A loop aspartate, with a tyrosine as its next neighbour, marked the binding site on the EfeO-type cupredoxin-like domain-containing protein from Marinomonas. The site also took in strands bearing glutamates, lysines and an isoleucine, and a nonpolar loop patch of valine and proline.

Target sequence: MPLRNLLLAILFSSACLPAYAERLVLQLTLTPTGFSPKQLTVPANKRIQIKLVNKTQQVAELESYDMKFEKIAVPNGDISVFTGPLKAGKYTFFNDYSDHVTGTVIVKKP

Starting minibinder, 65 residues: SEYLRMLERILTVVKEIVEGDAELIREMKAFVKEQSKIEPGNLLYIALGELLSKQERKVREAAQQ

Computed backbone of the complex, before any changes:
Amino acid sequence: MPLRNLLLAILFSSACLPAYAERLVLQLTLTPTGFSPKQLTVPANKRIQIKLVNKTQQVAELESYDMKFEKIAVPNGDISVFTGPLKAGKYTFFNDYSDHVTGTVIVKKP
Amino acid sequence: SEYLRMLERILTVVKEIVEGDAELIREMKAFVKEQSKIEPGNLLYIALGELLSKQERKVREAAQQ
């Protein structure tokens, strides 16, 4: 086997894998009446990005104890939080700058 | 940037001061939340707010063990 072909194969092999990891992107909006949608449903064992648009005139914080994120969205700002892979179950998130503004992520069984 | 390096140092000091102290975390969080309402785009109060919420979660996790 020519040395050039062996070196190309090694370089090609080492560049693999991370570029093919799946990520699920979810859209979420915060309004004066709360999160929309209030419930997100996703398959198990996926890496998850939640994109939040803060459509209020107040500072908000997208927070979750069981999904382990805390991120502040300024008025009319956009943020992303990252979580998962998650096992099947129900997970909660909330706006820490507001009373009783909550939402859920339902993670379906495989 | 020199501002971001100073911000990181402030956050490190605050983290050390509040670590494991649930009452201090709550008190500082209340102050920072009020400042964020006054100055919504202030990077210091945004970063402190996120740090304090993370520290509060860590205290909750430790209490559940």
């Amino acid at each position: 086997m020519p040395l050039r072909n062996l070196l190309l194969a090694i370089l090609f092999s080492s560049a693999c894998l991370p570029a093919y990891a799946e990520r699920l992107v979810l859209q979420l909006t915060l309004t004066p009446t709360g999160f929309s949608p209030k419930q997100l449903t996703v398959p198990a064992n996926k890496r998850i990005q939640i994109k939040l648009v803060n459509k209020t005139q107040q500072v908000a914080e997208l927070e979750s104890y069981d999904m382990k994120f805390e991120k502040i969205a300024v008025p009319n700002g956009d943020i992303s939080v990252f979580t998962g892979p998650l096992k099947a179950g129900k997970y909660t998130f909330f706006n820490d700058y507001s009373d009783h503004v909550t939402g859920t992520v339902i993670v379906k069984k495989p | 940037s020199e501002y971001l390096r100073m911000l990181e140092r402030i956050l490190t000091v605050v983290k050390e001061i509040v670590e494991g102290d649930a009452e201090l975390i709550r008190e500082m969080k209340a102050f920072v939340k009020e400042q964020s309402k006054i100055e919504p785009g202030n990077l210091l109060y945004i970063a402190l707010g996120e740090l304090l919420s993370k520290q509060e979660r860590k205290v909750r996790e430790a209490a559940q063990q």

None of these binders was made or assayed; all structures and binding effects were predicted.

In the starting model, the binder's second helix met the target's Asp96 and Tyr97, the following loop touched the target's Val59 and Pro75, and the third helix lay along the strands. Each mutant was compared with its parent, the best design up to that point.

## Mutant 1: Pro40 to Leu

Compared with the parent, the binder carrying Pro40 to Leu showed a large loss of predicted affinity. The loop proline had rested against the target's Val59 and Pro75, whereas the mutant could not be placed reliably. Leucine is also nonpolar, so the proline's shape or its restraint of the backbone may have mattered.

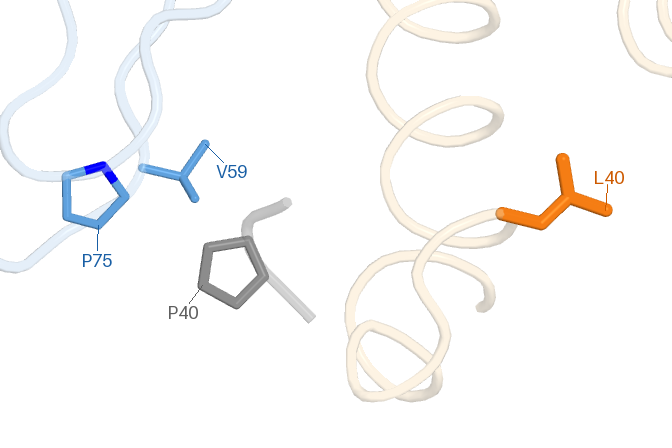
Pro40 to Leu on the parent's pose, with the old side chain gray, the new one orange and the target's Val59 and Pro75 blue. The close-ups each come from a single predicted structure, whose polar contacts are dashed; the text counts only contacts that most of the models share.

## Mutant 2: Gly41 to Tyr

Gly41 to Tyr was predicted to leave the binder holding the target much more tightly. The loop glycine had only grazed the target's Val74; tyrosine packed against both Val74 and Pro75, plausibly burying nonpolar surface under its ring. Although the binder's Pro40 lost touch with the target's Val59, this mutant became the parent.

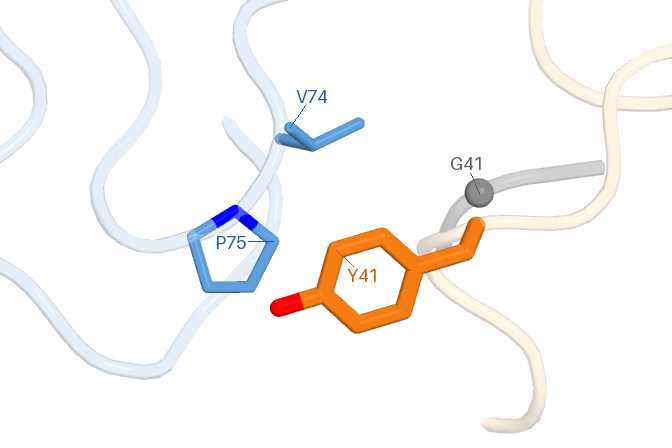
Gly41 to Tyr beside the target's Val74 and Pro75.

## Mutant 3: Lys29 to Asn

With the parent as the baseline, Lys29 to Asn sharply lowered computed affinity. The lysine, in the second helix, had formed a salt bridge with the target's Asp96. The shorter, neutral asparagine found no lasting partner, and the binder docked differently.

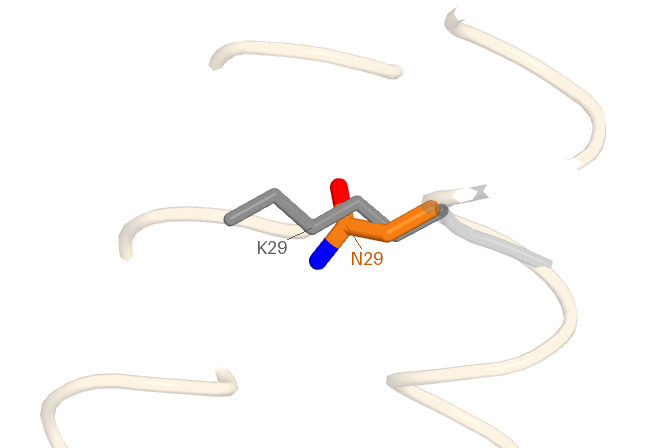
The binder's Lys29 to Asn swap in close-up.

## Mutant 4: Tyr41 to Trp

Upon the swap of Tyr41 to Trp, the complex was predicted to form far less readily. Tyrosine's fit against the target's Val74 and Pro75 gave way to an uncertain placement of the binder. The larger double ring may have been too bulky for this patch.

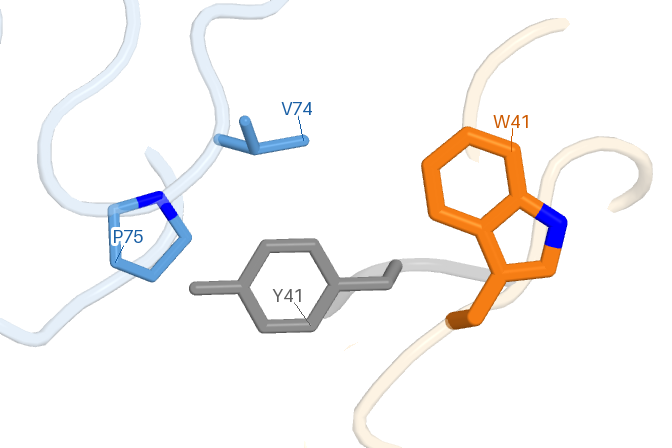
Tyr41 to Trp on the parent's pose, with the target's Val74 and Pro75.

## Mutant 5: Glu56 to Asp

Relative to the parent, the Glu56 to Asp mutant showed a steep fall in modelled affinity. This third-helix glutamate had sat near two like charges, the target's Glu63 and Asp96. Aspartate made no persistent contact, but any relief of repulsion came with a shifted pose, and the binder's Lys37 lost a contact with the target's Tyr97.

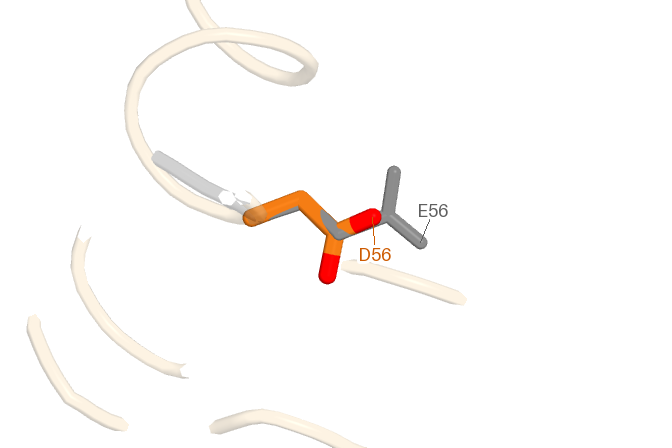
The binder's Glu56 to Asp swap in close-up.

## Mutant 6: Glu56 to Val

By prediction, Glu56 to Val left the binder attached far less tightly. Valine removed the charge near the target's Glu63 and Asp96, yet no dependable pose emerged. The contacts did not explain this, though both valine and aspartate suit a helix less well than glutamate.

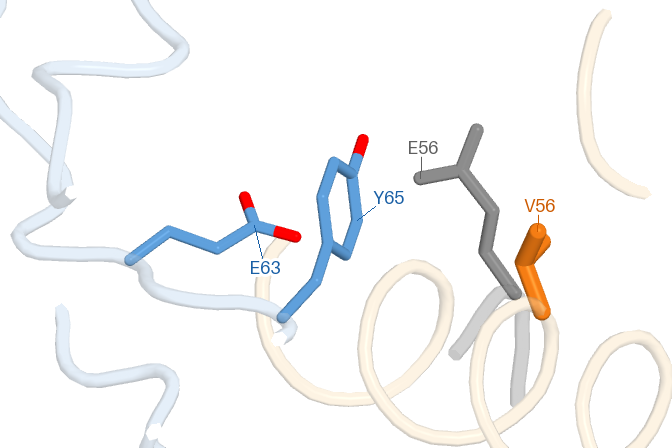
Glu56 to Val on the parent's pose, with the target's Glu63 and Tyr65.

## Mutant 7: Lys29 to His

Against the parent, Lys29 to His greatly reduced predicted affinity. Histidine, shorter and mostly uncharged at neutral pH, offered no stable contact in place of the salt bridge to the target's Asp96. As with asparagine, the binder adopted another pose.

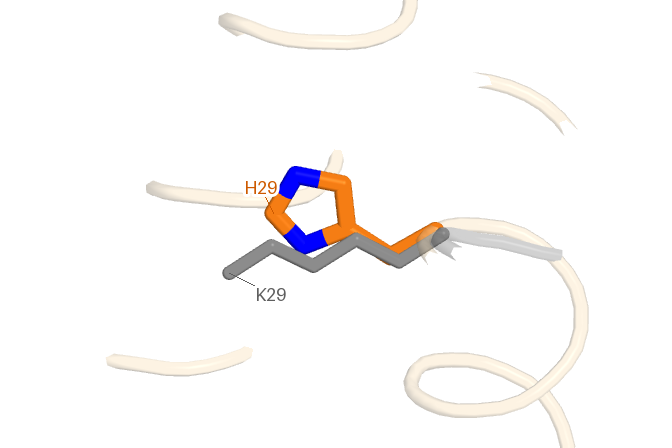
The binder's Lys29 to His swap in close-up.

## Mutant 8: Ser53 to Lys

After Ser53 to Lys, the modelled complex formed much less readily. This third-helix serine had hydrogen-bonded to the target's Glu61 and lain against its Glu70. Lysine might seem suited to such acidic neighbours, but the mutant had no well-defined pose, perhaps for lack of room.

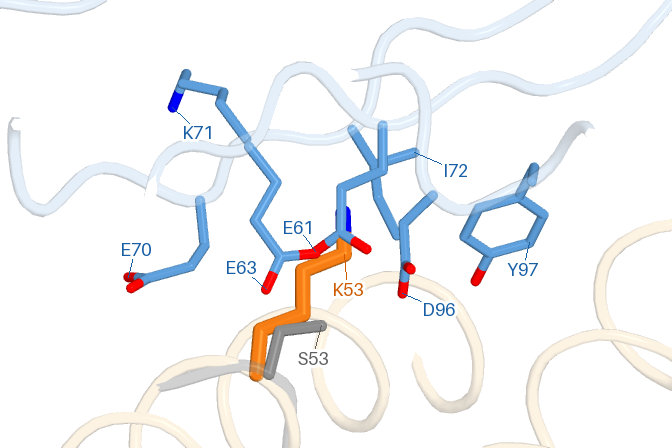
Ser53 to Lys on the parent's pose, among target residues including Glu61, Glu63, Glu70 and Asp96.

## Mutant 9: Glu50 to Gln

The binder carrying Glu50 to Gln showed lower predicted affinity than the parent. From the third helix, glutamate had packed against the target's Lys71 and Ile72 and hydrogen-bonded to the latter's backbone. In a different pose, glutamine instead touched the target's Gln58 and Val59, hydrogen-bonding to the first and to the backbone of the second, apparently a poorer exchange.

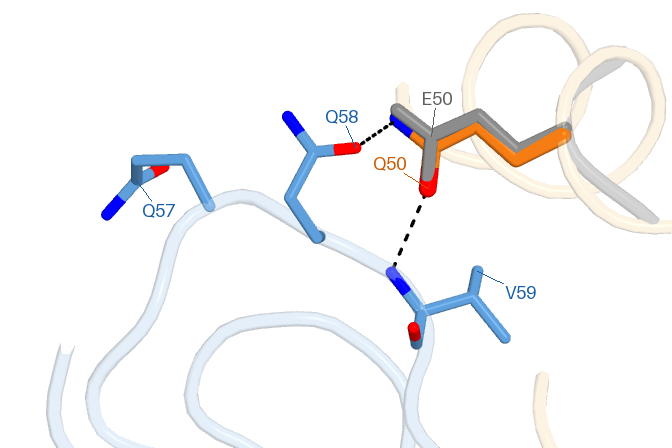
Glu50 to Gln in the mutant's pose, with the target's Gln57, Gln58 and Val59.

## Mutant 10: Tyr41 to Ile

Tyr41 to Ile was computed to leave binding much weaker. Isoleucine kept the contact with the target's Val74 but missed Pro75, suggesting that the ring's reach mattered. Elsewhere, the binder's Lys33 and Ile46 gained packing against the target's Asp96 and Val74 respectively, while its Lys37 parted from the target's Tyr97.

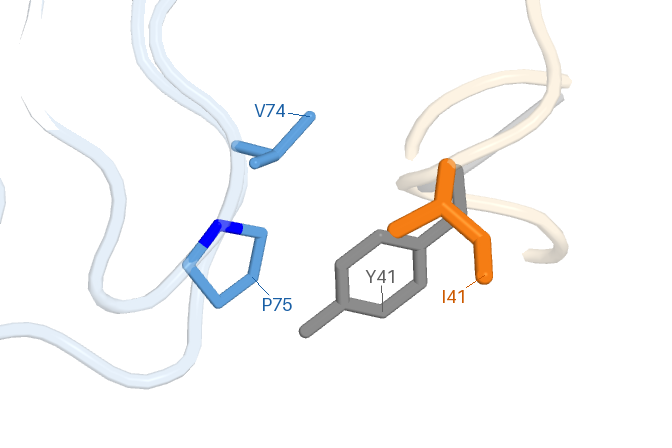
Tyr41 to Ile beside the target's Val74 and Pro75.

## Mutant 11: Pro40 to Val

From the parent's baseline, Pro40 to Val cut predicted affinity severely. Proline had leaned on the target's Pro75; with valine, the binder's position became uncertain. Like leucine, valine lacks the ring that may have shaped this loop.

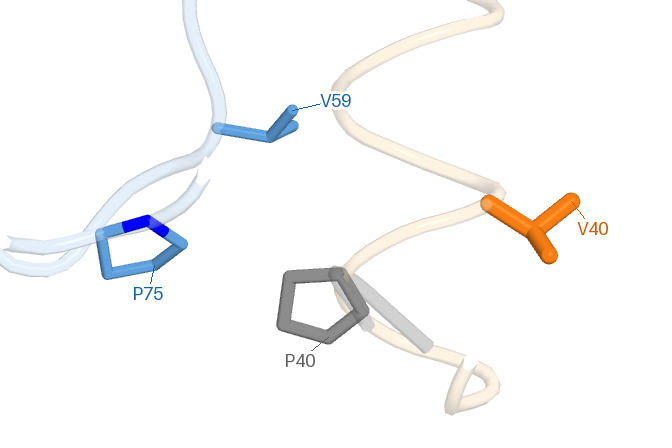
Pro40 to Val on the parent's pose, with the target's Val59 and Pro75.

## Mutant 12: Ser36 to Leu

Upon Ser36 to Leu, the complex was predicted to form more readily. Both residues, in the second helix, lay against the target's Tyr97, but leucine presumably offered the ring more nonpolar surface. The binder's Lys37 gave up its own contact with that tyrosine. This mutant, carrying Leu36 and Tyr41, became the parent.

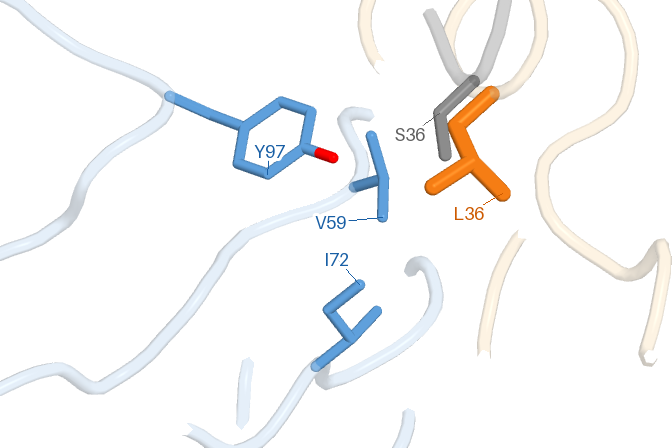
Ser36 to Leu with the target's Val59, Ile72 and Tyr97.

## Mutant 13: Glu50 to Gln

Compared with the new parent, the binder carrying Glu50 to Gln again lost computed affinity. This time glutamine preserved both the packing against the target's Lys71 and Ile72 and the backbone hydrogen bond. The contacts thus left the loss unexplained, although the negative charge may have helped near that lysine.

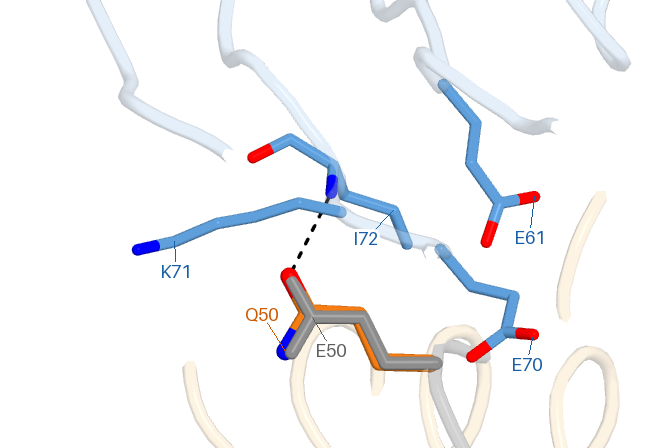
Glu50 to Gln with the target's Glu61, Glu70, Lys71 and Ile72.

## Mutant 14: Lys29 to His

In this parent, Lys29 to His was predicted to leave binding about as tight. The salt bridge vanished, and histidine merely brushed the target's Glu61 and Asp96. However, the binder's Lys33 and Lys37 gained packing against the target's Asp96 and Tyr97 respectively, and its Glu56 no longer lay near the target's like charges. These changes, or support from Leu36, may have offset a previously costly swap. The parent kept Lys29.

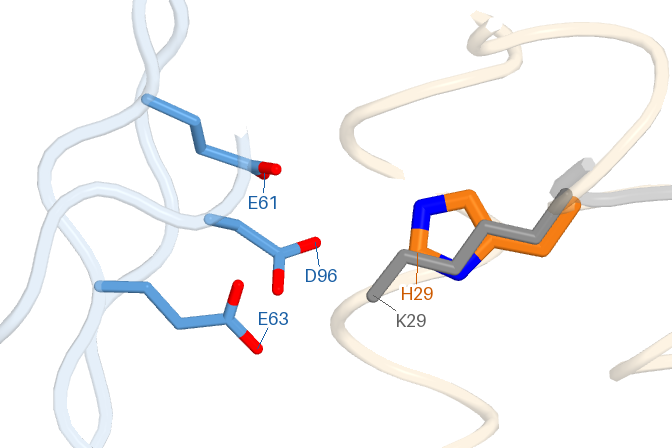
Lys29 to His with the target's Glu61, Glu63 and Asp96.

## Mutant 15: Arg60 to Lys

Arg60 to Lys kept modelled affinity near the parent's baseline. Both long, positive side chains reached from the third helix to rest on the target's Tyr65. Lysine added a hydrogen bond to it without evident benefit and was not carried forward.

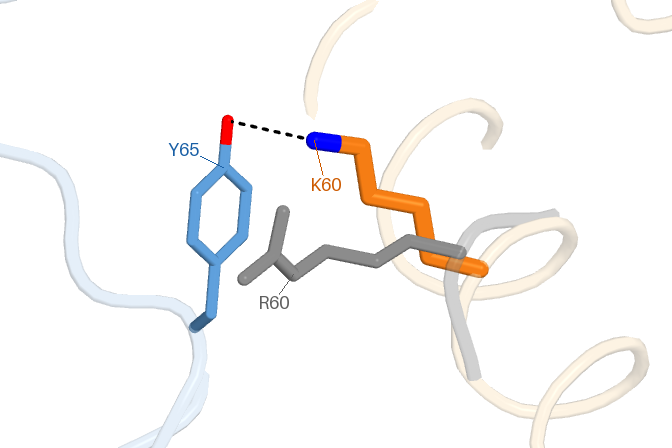
Arg60 to Lys beside the target's Tyr65.

## Mutant 16: Arg57 to Asn

Following Arg57 to Asn, the predicted complex formed far less readily. This third-helix arginine had stretched across the target's Tyr65 and Lys68 and formed a salt bridge with its Glu70. Asparagine still touched the tyrosine and hydrogen-bonded to the target's Glu63, which apparently could not replace arginine's reach and charge.

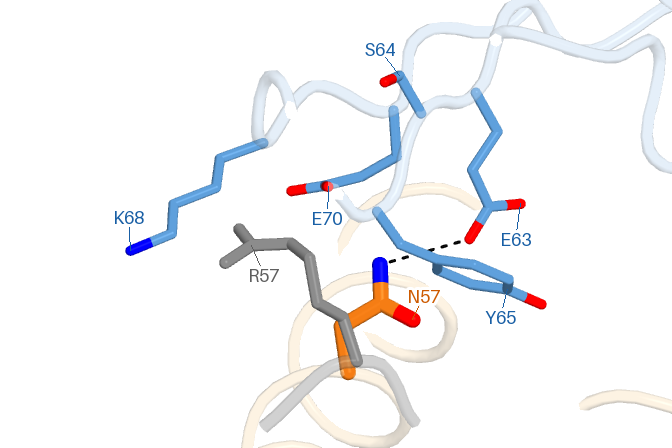
Arg57 to Asn among target residues including Glu63, Tyr65, Lys68 and Glu70.

## Mutant 17: Leu4 to Glu

Beside the parent, the Leu4 to Glu mutant showed essentially no change in predicted affinity. Neither residue at this first-helix position engaged the target consistently, which likely explained the tolerance. The parent was retained.

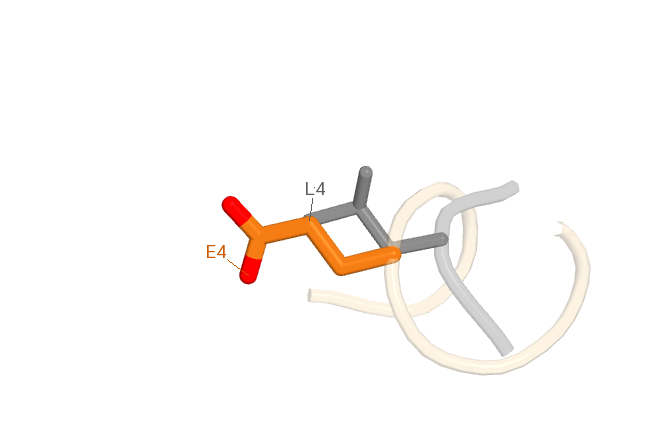
The binder's Leu4 to Glu swap in close-up.

## Mutant 18: Pro40 to Val

Pro40 to Val was again predicted to leave binding far weaker. Without the proline resting on the target's Pro75, no convincing arrangement emerged, even with Leu36 present in the binder.

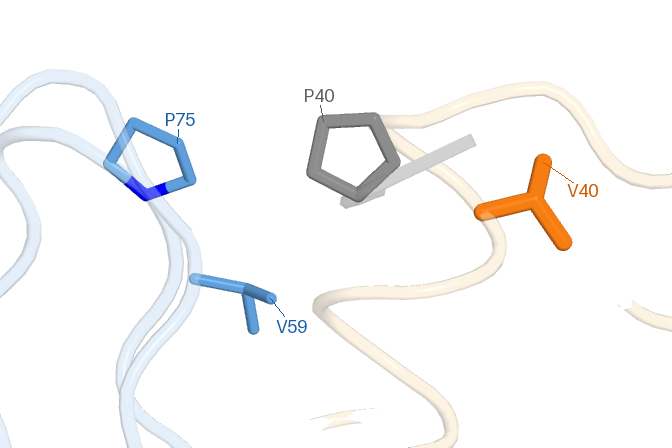
Pro40 to Val on the parent's pose, near the target's Val59 and Pro75.

The best design combined Gly41 to Tyr with Ser36 to Leu and was predicted to bind far better than the starting binder, in a confidently modelled interface.

Final sequence: SEYLRMLERILTVVKEIVEGDAELIREMKAFVKEQLKIEPYNLLYIALGELLSKQERKVREAAQQ

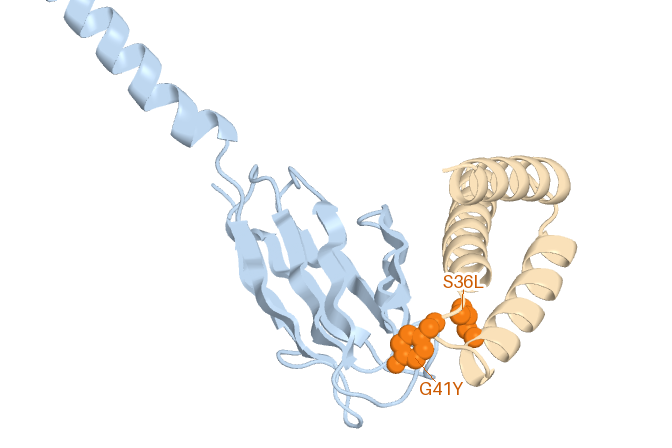
The final complex, with the target pale blue, the binder pale orange and its Leu36 and Tyr41 side chains as orange spheres.

The predictions favored well-fitted nonpolar contacts on the target's loops: binder Tyr41 across Val74 and Pro75, binder Pro40 against Pro75, and binder Leu36 against Tyr97. Hydrophobicity alone seemed insufficient, since Trp or Ile at 41 and Leu or Val at 40 all fared much worse.

Along the target's strands, the models preferred binder Glu50 at Lys71 and Ile72, the small, hydrogen-bonding binder Ser53 at Glu61, and the long, positive binder Arg57 at Glu70. The swaps to avoid there were Gln, Lys and Asn respectively. The binder's Glu56 was better kept than changed to Asp or Val, despite its acidic neighbours.

Opposite the target's Asp96, lysine was the safer predicted choice at binder position 29, as histidine was tolerated only alongside Leu36. Position 60 accepted Arg or Lys, and position 4 accepted Leu or Glu. The binder's Lys33, Ile46 and Lys54 also lined the interface, but were never swapped, so their requirements remained unknown.